Minibinder recognition of a LexA repressor DNA-binding domain-containing protein

A tryptophan, set in a loop between a glycine and a proline, is the most distinctive residue of this site on a LexA repressor DNA-binding domain-containing protein from a Chloroflexota bacterium. Its partner is a helical minibinder of 87 residues. All structures and binding effects described here are computed, not measured, and may be mistaken.

Target sequence: MPAESKHSDSRQRRYDRLAVLDYIDTYIQTHQYSPSQRIIYRALKMSAPSVAHNALHALERQGLLTIKPMPRGWPTVLEITPLGVERLRQWRAEQEATSDEATQ

Starting binder: SELEREIEELEEEVEKSPPPGKRIVINQMLHSVKEELRDLKRMRREGGGGSSEAVEEAERQLREHLRFLKEFIEEARREQERREAAQ

Structure prediction before any mutation:
Amino acid sequence: MPAESKHSDSRQRRYDRLAVLDYIDTYIQTHQYSPSQRIIYRALKMSAPSVAHNALHALERQGLLTIKPMPRGWPTVLEITPLGVERLRQWRAEQEATSDEATQ
Amino acid sequence: SELEREIEELEEEVEKSPPPGKRIVINQMLHSVKEELRDLKRMRREGGGGSSEAVEEAERQLREHLRFLKEFIEEARREQERREAAQ
């Protein structure tokens, strides 16, 4: 069996939330509109819709995301804050540093 | 169809000149309207009796949402003009 480290739960939970923010940012850049909770839940293969809901509200409490209400009959809009953009940039740089596997 | 053409023209207008600060919101509203059109087309194809009350109601709702979106875009442009005139 391949040897893998599975003892870094606290780092993975923090990583999972920024991975959610990363998905939202990528989705917005690709589609020019924000994804729904259902799209997020399914795309990231979360165990329940409440996991996506909780992740979004945690990101908003941290000031990384705004959950903007919309007029009746229209879907909710997600916007990444300037702090969220900066935090995501740092996170992506960290991912590239730890994922330096493209060796020649 | 004329509805499809109208939606495409609105999308092109927004893409060329997005109202400042409202681009994502308007794009999301456009996506919702496009989904409604797709659903309407499906209803027309699958209904053998094609012009049912359900199809007519769906078309009426789509036209109402499209009218709202056009007014939302126009108001966003007027807000921009007012801000620029006040500077």
């Amino acid at each position: 069996m391949p040897a893998e480290s599975k003892h870094s739960d606290s780092r993975q939970r923090r990583y999972d939330r920024l991975a959610v923010l990363d998905y939202i940012d990528t989705y917005i850049q690709t589609h020019q509109y924000s994804p729904s909770q259902r799209i997020i839940y399914r795309a990231l293969k979360m165990s329940a819709p409440s996991v996506a809901h909780n992740a979004l509200h945690a990101l908003e409490r941290q000031g990384l995301l705004t959950i903007k209400p919309m007029p009746r009959g229209w879907p909710t809009v997600l916007e990444i804050t300037p702090l969220g953009v900066e935090r995501l940039r740092q996170w992506r740089a960290e991912q590239e540093a730890t994922s330096d596997e493209a060796t020649q | 169809s004329e509805l499809e053409r109208e939606i495409e023209e609105l999308e092109e207008e927004v893409e060329k000149s997005p109202p400042p600060g409202k681009r994502i919101v308007i794009n999301q509203m456009l996506h919702s309207v496009k989904e409604e059109l797709r659903d309407l087309k499906r209803m027309r194809r699958e209904g053998g009796g094609g012009s049912s009350e359900a199809v007519e109601e769906a078309e009426r709702q789509l036209r109402e949402h499209l009218r709202f979106l056009k007014e939302f875009i126009e108001e966003a442009r007027r807000e921009q003009e007012r801000r620029e005139a006040a500077q």

The tryptophan is target Trp74. Nearby lie a second loop, bearing Gln32, Tyr33 and Ser34, a strand carrying Val77 and Glu79, and a helix presenting Ile28. The binder meets this surface with helix 2 and, through His65 and Phe68, with helix 3. Each mutant makes one change to the working design, the best sequence so far, and is compared with it.

1. Status of R23T: predicted affinity is retained from the working design, here the starting binder. Binder Arg23, in helix 2, hydrogen-bonds to target Gln32, whereas the shorter threonine finds no lasting partner. The bond appears dispensable, perhaps because water can serve these polar groups equally well. Arg23 stays.

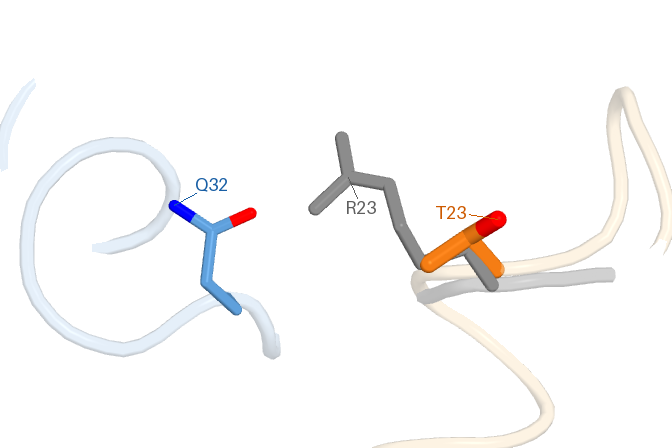
R23T beside target Gln32, with the old side chain in gray, the new one in orange and target residues in blue. Throughout, dashed lines are the polar contacts of just the one model drawn; the discussion ignores those that don't recur across predictions.

2. For the binder in complex with the target, M29W is predicted to be a strongly affinity-reducing change. Binder Met29, in helix 2, rests against target Met70 and Trp74. With tryptophan there, the complex cannot be modelled reliably. A flexible methionine can mould itself to its neighbours, and a broad, rigid indole probably cannot fit the same space. Met29 stays.

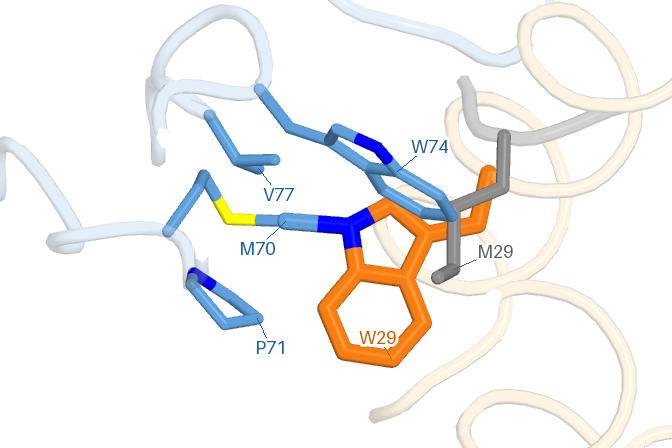
M29W with target Met70, Pro71, Trp74 and Val77.

3. Introduced into the binder, I24K gives a predicted affinity that is severely compromised. Binder Ile24, in helix 2, lies against target Ile28, Gln32 and Tyr33, and the lysine mutant has no dependable binding mode. Placing a charge on this largely nonpolar patch would likely carry a heavy cost in lost hydration. The change is dropped.

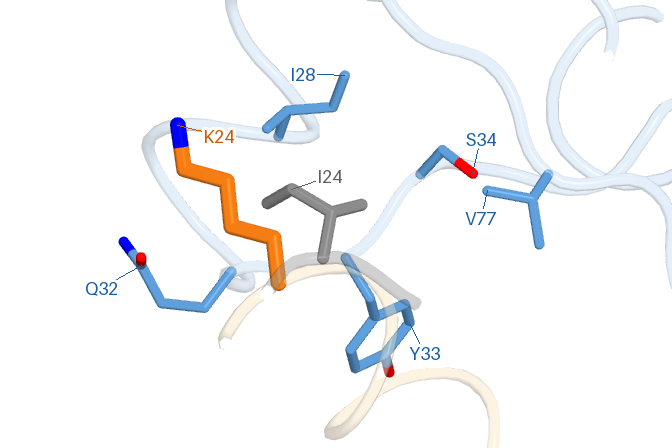
I24K with target Ile28, Gln32, Tyr33, Ser34 and Val77.

4. Status of I24L: predicted affinity is improved over the working design. Leucine keeps isoleucine's contacts with target Ile28 and Tyr33, gives up Gln32, and reaches Val77 and Glu79 on the strand. The two side chains are isomers, so shape is the likely explanation: branching one carbon farther from the backbone seems to let leucine span the patch. Leu24 enters the working design.

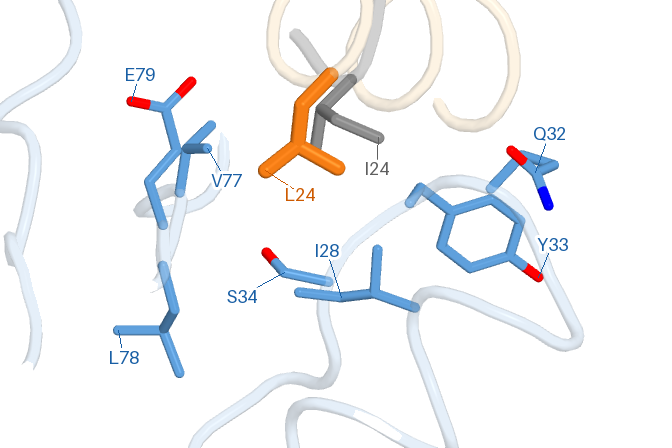
I24L among target Ile28, Tyr33, Val77 and Glu79.

5. For the binder in complex with the target, S32H is predicted to be an affinity-enhancing change. Binder Ser32, in helix 2, touches target Trp74 and Pro75. Histidine preserves those contacts and adds a hydrogen bond to the backbone of target Gly73. Its imidazole offers both a flat face and a polar edge, which plausibly suits a loop of rings and accessible backbone. His32 is carried forward.

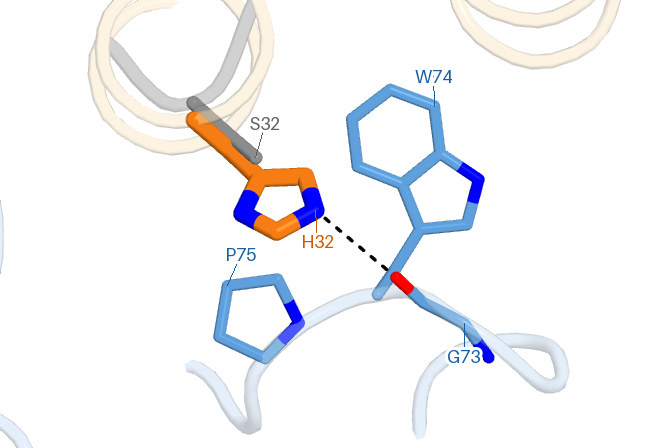
S32H against target Gly73, Trp74 and Pro75.

6. Introduced into the binder, Q28P gives a sharply lower predicted affinity. Binder Gln28, in helix 2, contacts target Tyr33 and Val77 and hydrogen-bonds to Ser34 and to the backbone of Ser34 and Thr76. The proline mutant yields no trustworthy model of the complex. Proline cannot supply those bonds and, lacking an amide hydrogen, probably distorts the main binding helix as well. It is discarded.

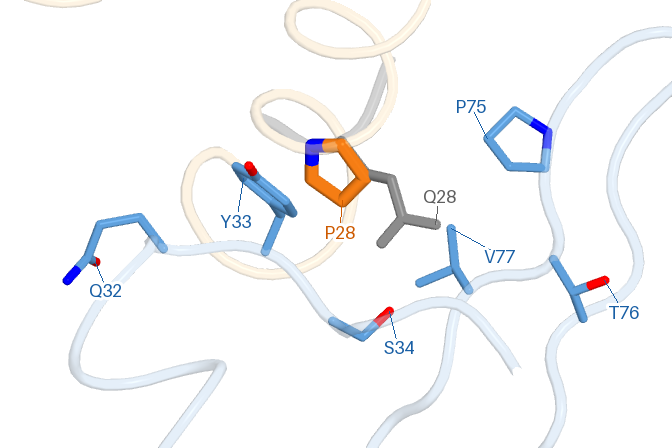
Q28P with target Tyr33, Ser34, Thr76 and Val77.

7. Status of L24M: predicted affinity is greatly diminished versus the working design. Methionine still touches target Ile28 and Tyr33 but loses leucine's contacts with Val77 and Glu79, and binder Asn27 no longer rests against target Gln32. Hydrophobicity alone seems insufficient here, since the unbranched chain does not bridge to the strand. Leu24 stays.

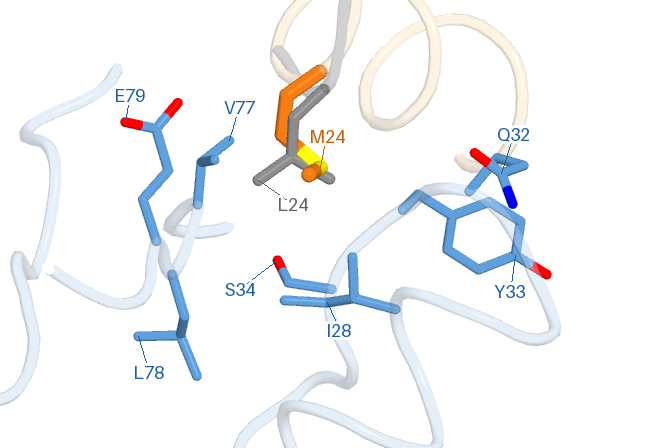
L24M among target Ile28, Gln32, Tyr33, Val77 and Glu79.

8. For the binder in complex with the target, F68Y is predicted to be an affinity-neutral change. Binder Phe68, in helix 3, leans on target Pro71 and Trp74, and tyrosine does the same. The shared aromatic ring presumably does the work, as the added hydroxyl finds no hydrogen-bond partner on the target. Phe68 remains.

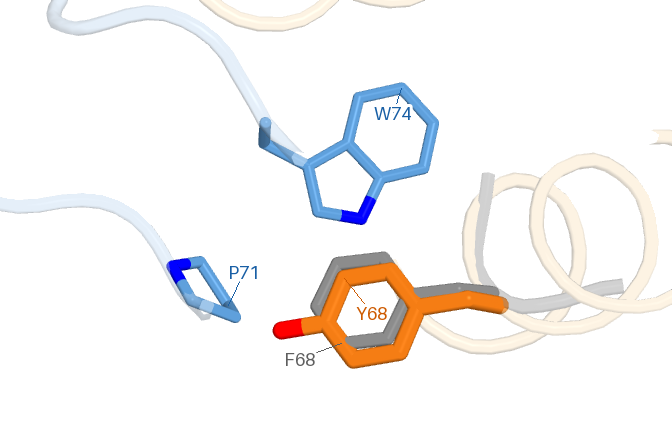
F68Y beside target Pro71 and Trp74.

9. Introduced into the binder, H32N gives a predicted affinity that is badly compromised. Asparagine keeps contact with target Trp74 but loses Pro75 and the bond to the Gly73 backbone. The effects spread: binder Val25 parts from target Met70, binder Phe68 from Trp74, and binder Gln28 loses its bond to the target Thr76 backbone. New hydrogen bonds form from binder Glu36 and His65 to target Trp74, and from His65 to the target Arg72 backbone. They apparently cannot repay the disturbed packing, and His32 stays.

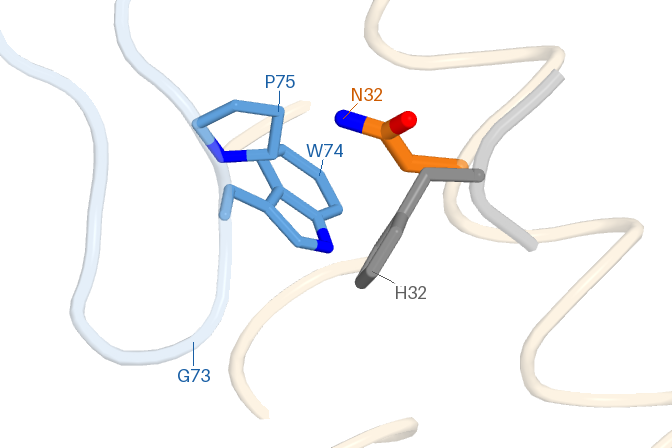
H32N against target Gly73, Trp74 and Pro75.

10. Status of H65K: predicted affinity is improved over the working design. Binder His65, in helix 3, touches target Gly73 and Trp74. Lysine maintains both contacts and also hydrogen-bonds to the Gly73 backbone. Its long methylene chain can lie along the loop while its amino group reaches a carbonyl oxygen, a likely source of the gain. Lys65 is adopted.

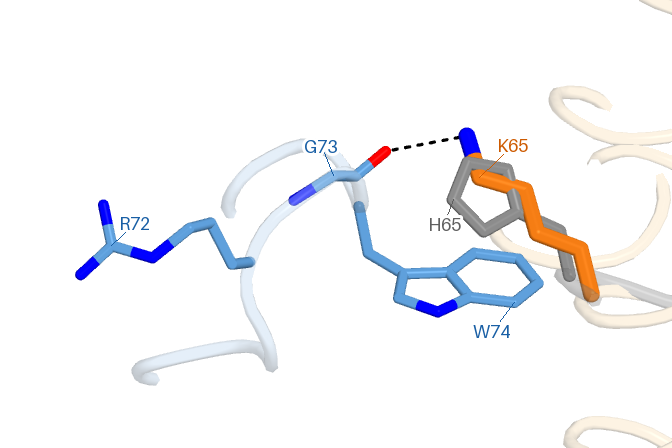
H65K near target Arg72, Gly73 and Trp74.

11. For the binder in complex with the target, V33Y is predicted to reduce affinity greatly. Binder Val33, in helix 2, sits against target Trp74, and with tyrosine in its place no credible docked arrangement emerges. Although aromatic rings often pair well, this one probably needs more room than exists beside the indole. Binder Val33 is kept.

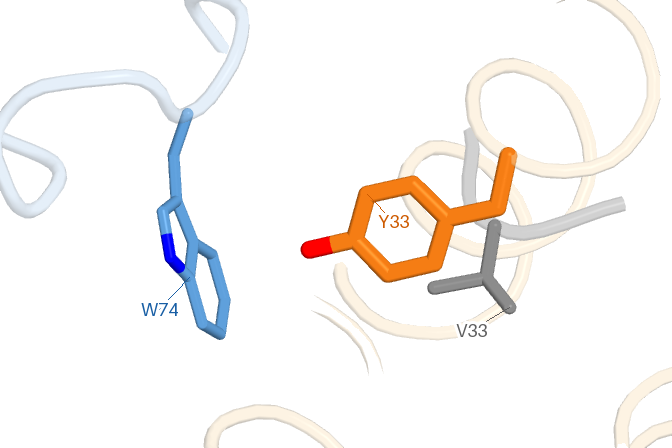
V33Y beside target Trp74.

12. Introduced into the binder, H32I gives a predicted affinity that is compromised. Isoleucine covers target Trp74 and Pro75, as histidine does, but its hydrocarbon side chain cannot bond to the Gly73 backbone. Serine and asparagine also lack that bond and also fare worse than histidine, which suggests that it matters. His32 remains.

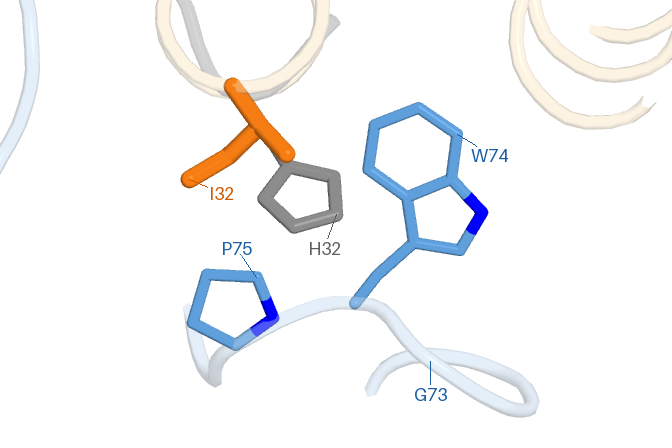
H32I against target Gly73, Trp74 and Pro75.

13. Status of L24M, now in the design carrying Lys65: predicted affinity is again greatly diminished. This time methionine touches target Gln32 as well as Ile28 and Tyr33, but still misses leucine's partners Val77 and Glu79. The repeat supports the value of reaching the strand, although isoleucine has the same partners as this methionine, so flexibility may add to the cost. Leu24 is kept.

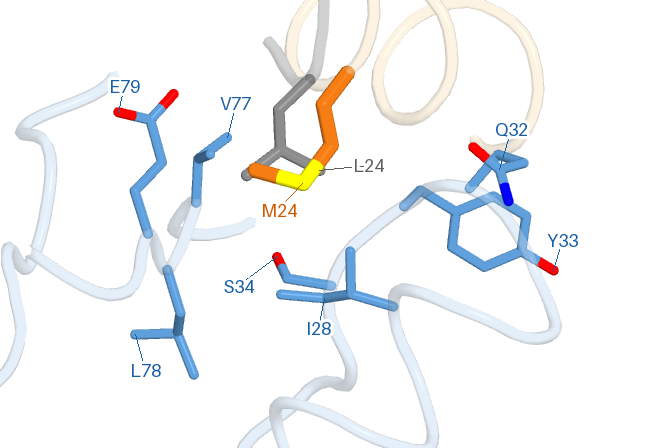
L24M with target Ile28, Gln32, Tyr33, Val77 and Glu79.

14. For the binder in complex with the target, L24E is predicted to be a strongly affinity-reducing change. Leucine's contacts with target Ile28, Tyr33, Val77 and Glu79 disappear, and the new carboxylate lies close to that of Glu79. Repulsion probably contributes, but positively charged lysine also fares badly here, so the patch seems to disfavor either charge. The change is dropped.

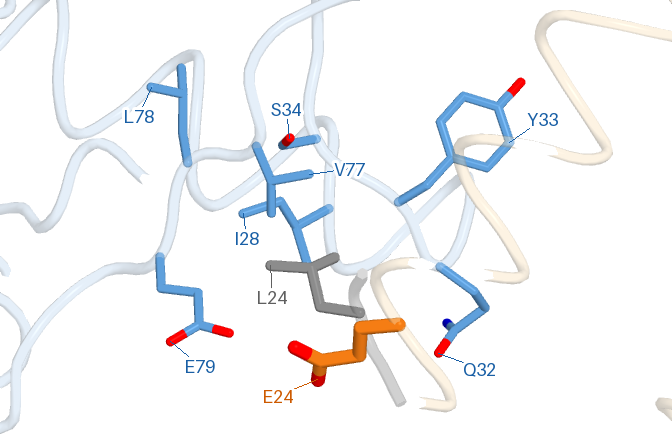
L24E among target Ile28, Tyr33, Val77 and Glu79.

15. Introduced into the binder, H31R lowers the predicted affinity. Binder His31, in helix 2, both lies against target Tyr33 and hydrogen-bonds to it, and so does arginine. The contacts therefore do not explain the loss, though a long, mobile side chain may cost more to hold in place than a compact ring. His31 stays.

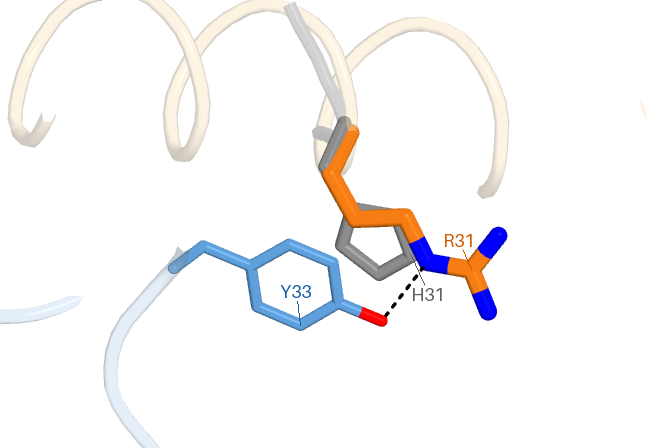
H31R beside target Tyr33.

16. Status of K65E: predicted affinity is diminished versus the working design. Glutamate still touches target Trp74 but loses both lysine's contact with Gly73 and its hydrogen bond to that residue's backbone. A carboxylate cannot donate a hydrogen bond to a carbonyl, which fits the view that this position benefits from a donor with long reach. Lys65 stays.

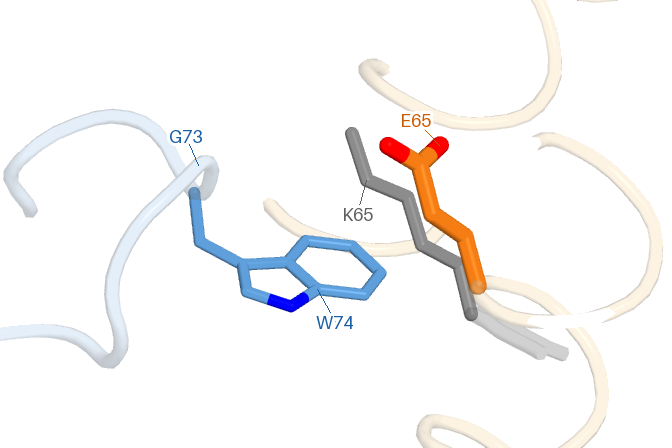
K65E near target Gly73 and Trp74.

17. For the binder in complex with the target, V33I is expected to be an affinity-neutral change. Isoleucine meets target Trp74 just as valine does and gains no other partner. The position seems to have room for an extra methylene, though not for a tyrosine ring. Binder Val33 remains.

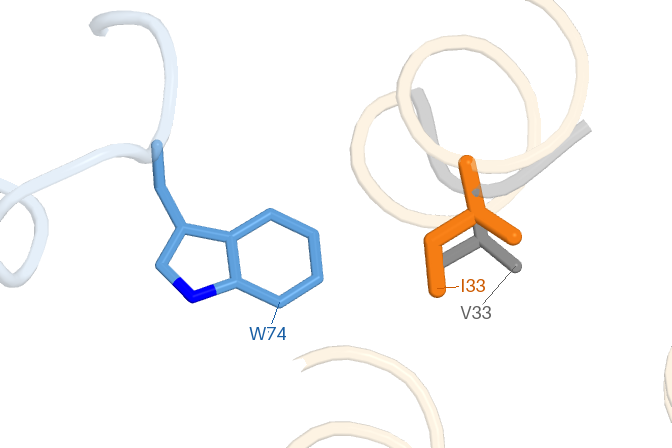
V33I beside target Trp74.

18. Introduced into the binder, Q28T gives a predicted affinity that is improved. Threonine keeps glutamine's bond to the target Ser34 backbone and its contact with Val77. It gives up target Tyr33 and the bonds to the Ser34 side chain and Thr76 backbone, but now nestles against Ser34, as does binder Leu24. The shorter side chain may let the helix settle closer, with a snug fit outweighing the lost bonds. Thr28 joins the working design.

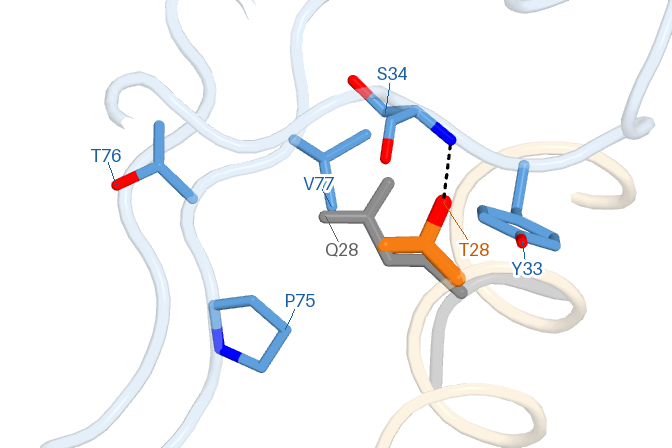
Q28T with target Tyr33, Ser34, Thr76 and Val77.

19. Status of F68Y, now alongside binder Lys65 and Thr28: predicted affinity is retained from the working design. Either ring at this position rests against target Pro71 and Trp74, and the hydroxyl again adds no interaction. Phe68 stays.

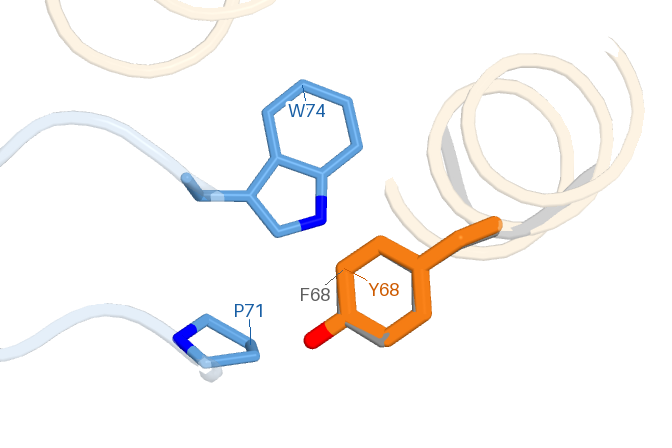
F68Y with target Pro71 and Trp74.

The best design overall is mutant 18, which combines I24L, Q28T, S32H and H65K. Its interface is modelled with confidence, and it is predicted to bind far better than the starting binder.

Final binder: SELEREIEELEEEVEKSPPPGKRLVINTMLHHVKEELRDLKRMRREGGGGSSEAVEEAERQLREKLRFLKEFIEEARREQERREAAQ

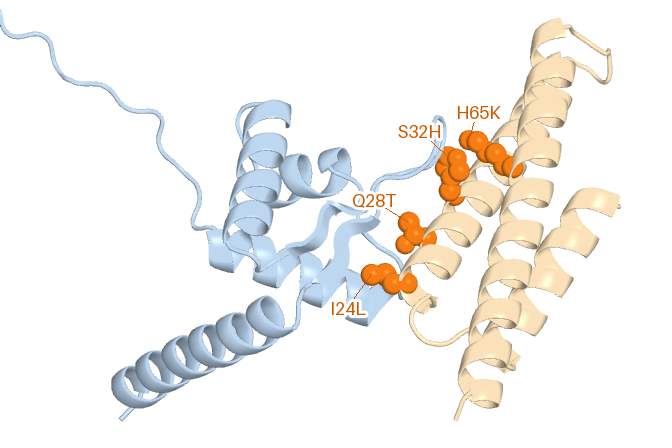
The final complex, with the target in pale blue, the binder in pale orange and side chains that differ from the start as orange spheres.

The predictions favor a binder that surrounds target Trp74 with closely fitted side chains: flexible Met29, a small branched residue such as valine or isoleucine at binder position 33, and phenylalanine or tyrosine at binder position 68. Binder His32 and Lys65 pair this packing with hydrogen bonds to the target Gly73 backbone.

Across the rest of the site, they favor leucine at binder position 24, linking target Ile28 and Tyr33 to the strand, compact and polar threonine at binder position 28 against target Ser34, and histidine at binder position 31 against target Tyr33. Binder Val25, against target Lys68, Met70 and Val77, and binder Asn27, bonded to the target Gln32 backbone, complete the interface but are untested. Binder Arg23 appears optional.

The models advise against bulky aromatics at binder positions 29 and 33, a charge or methionine at 24, proline at 28, arginine at 31, asparagine or isoleucine at 32, and glutamate at 65.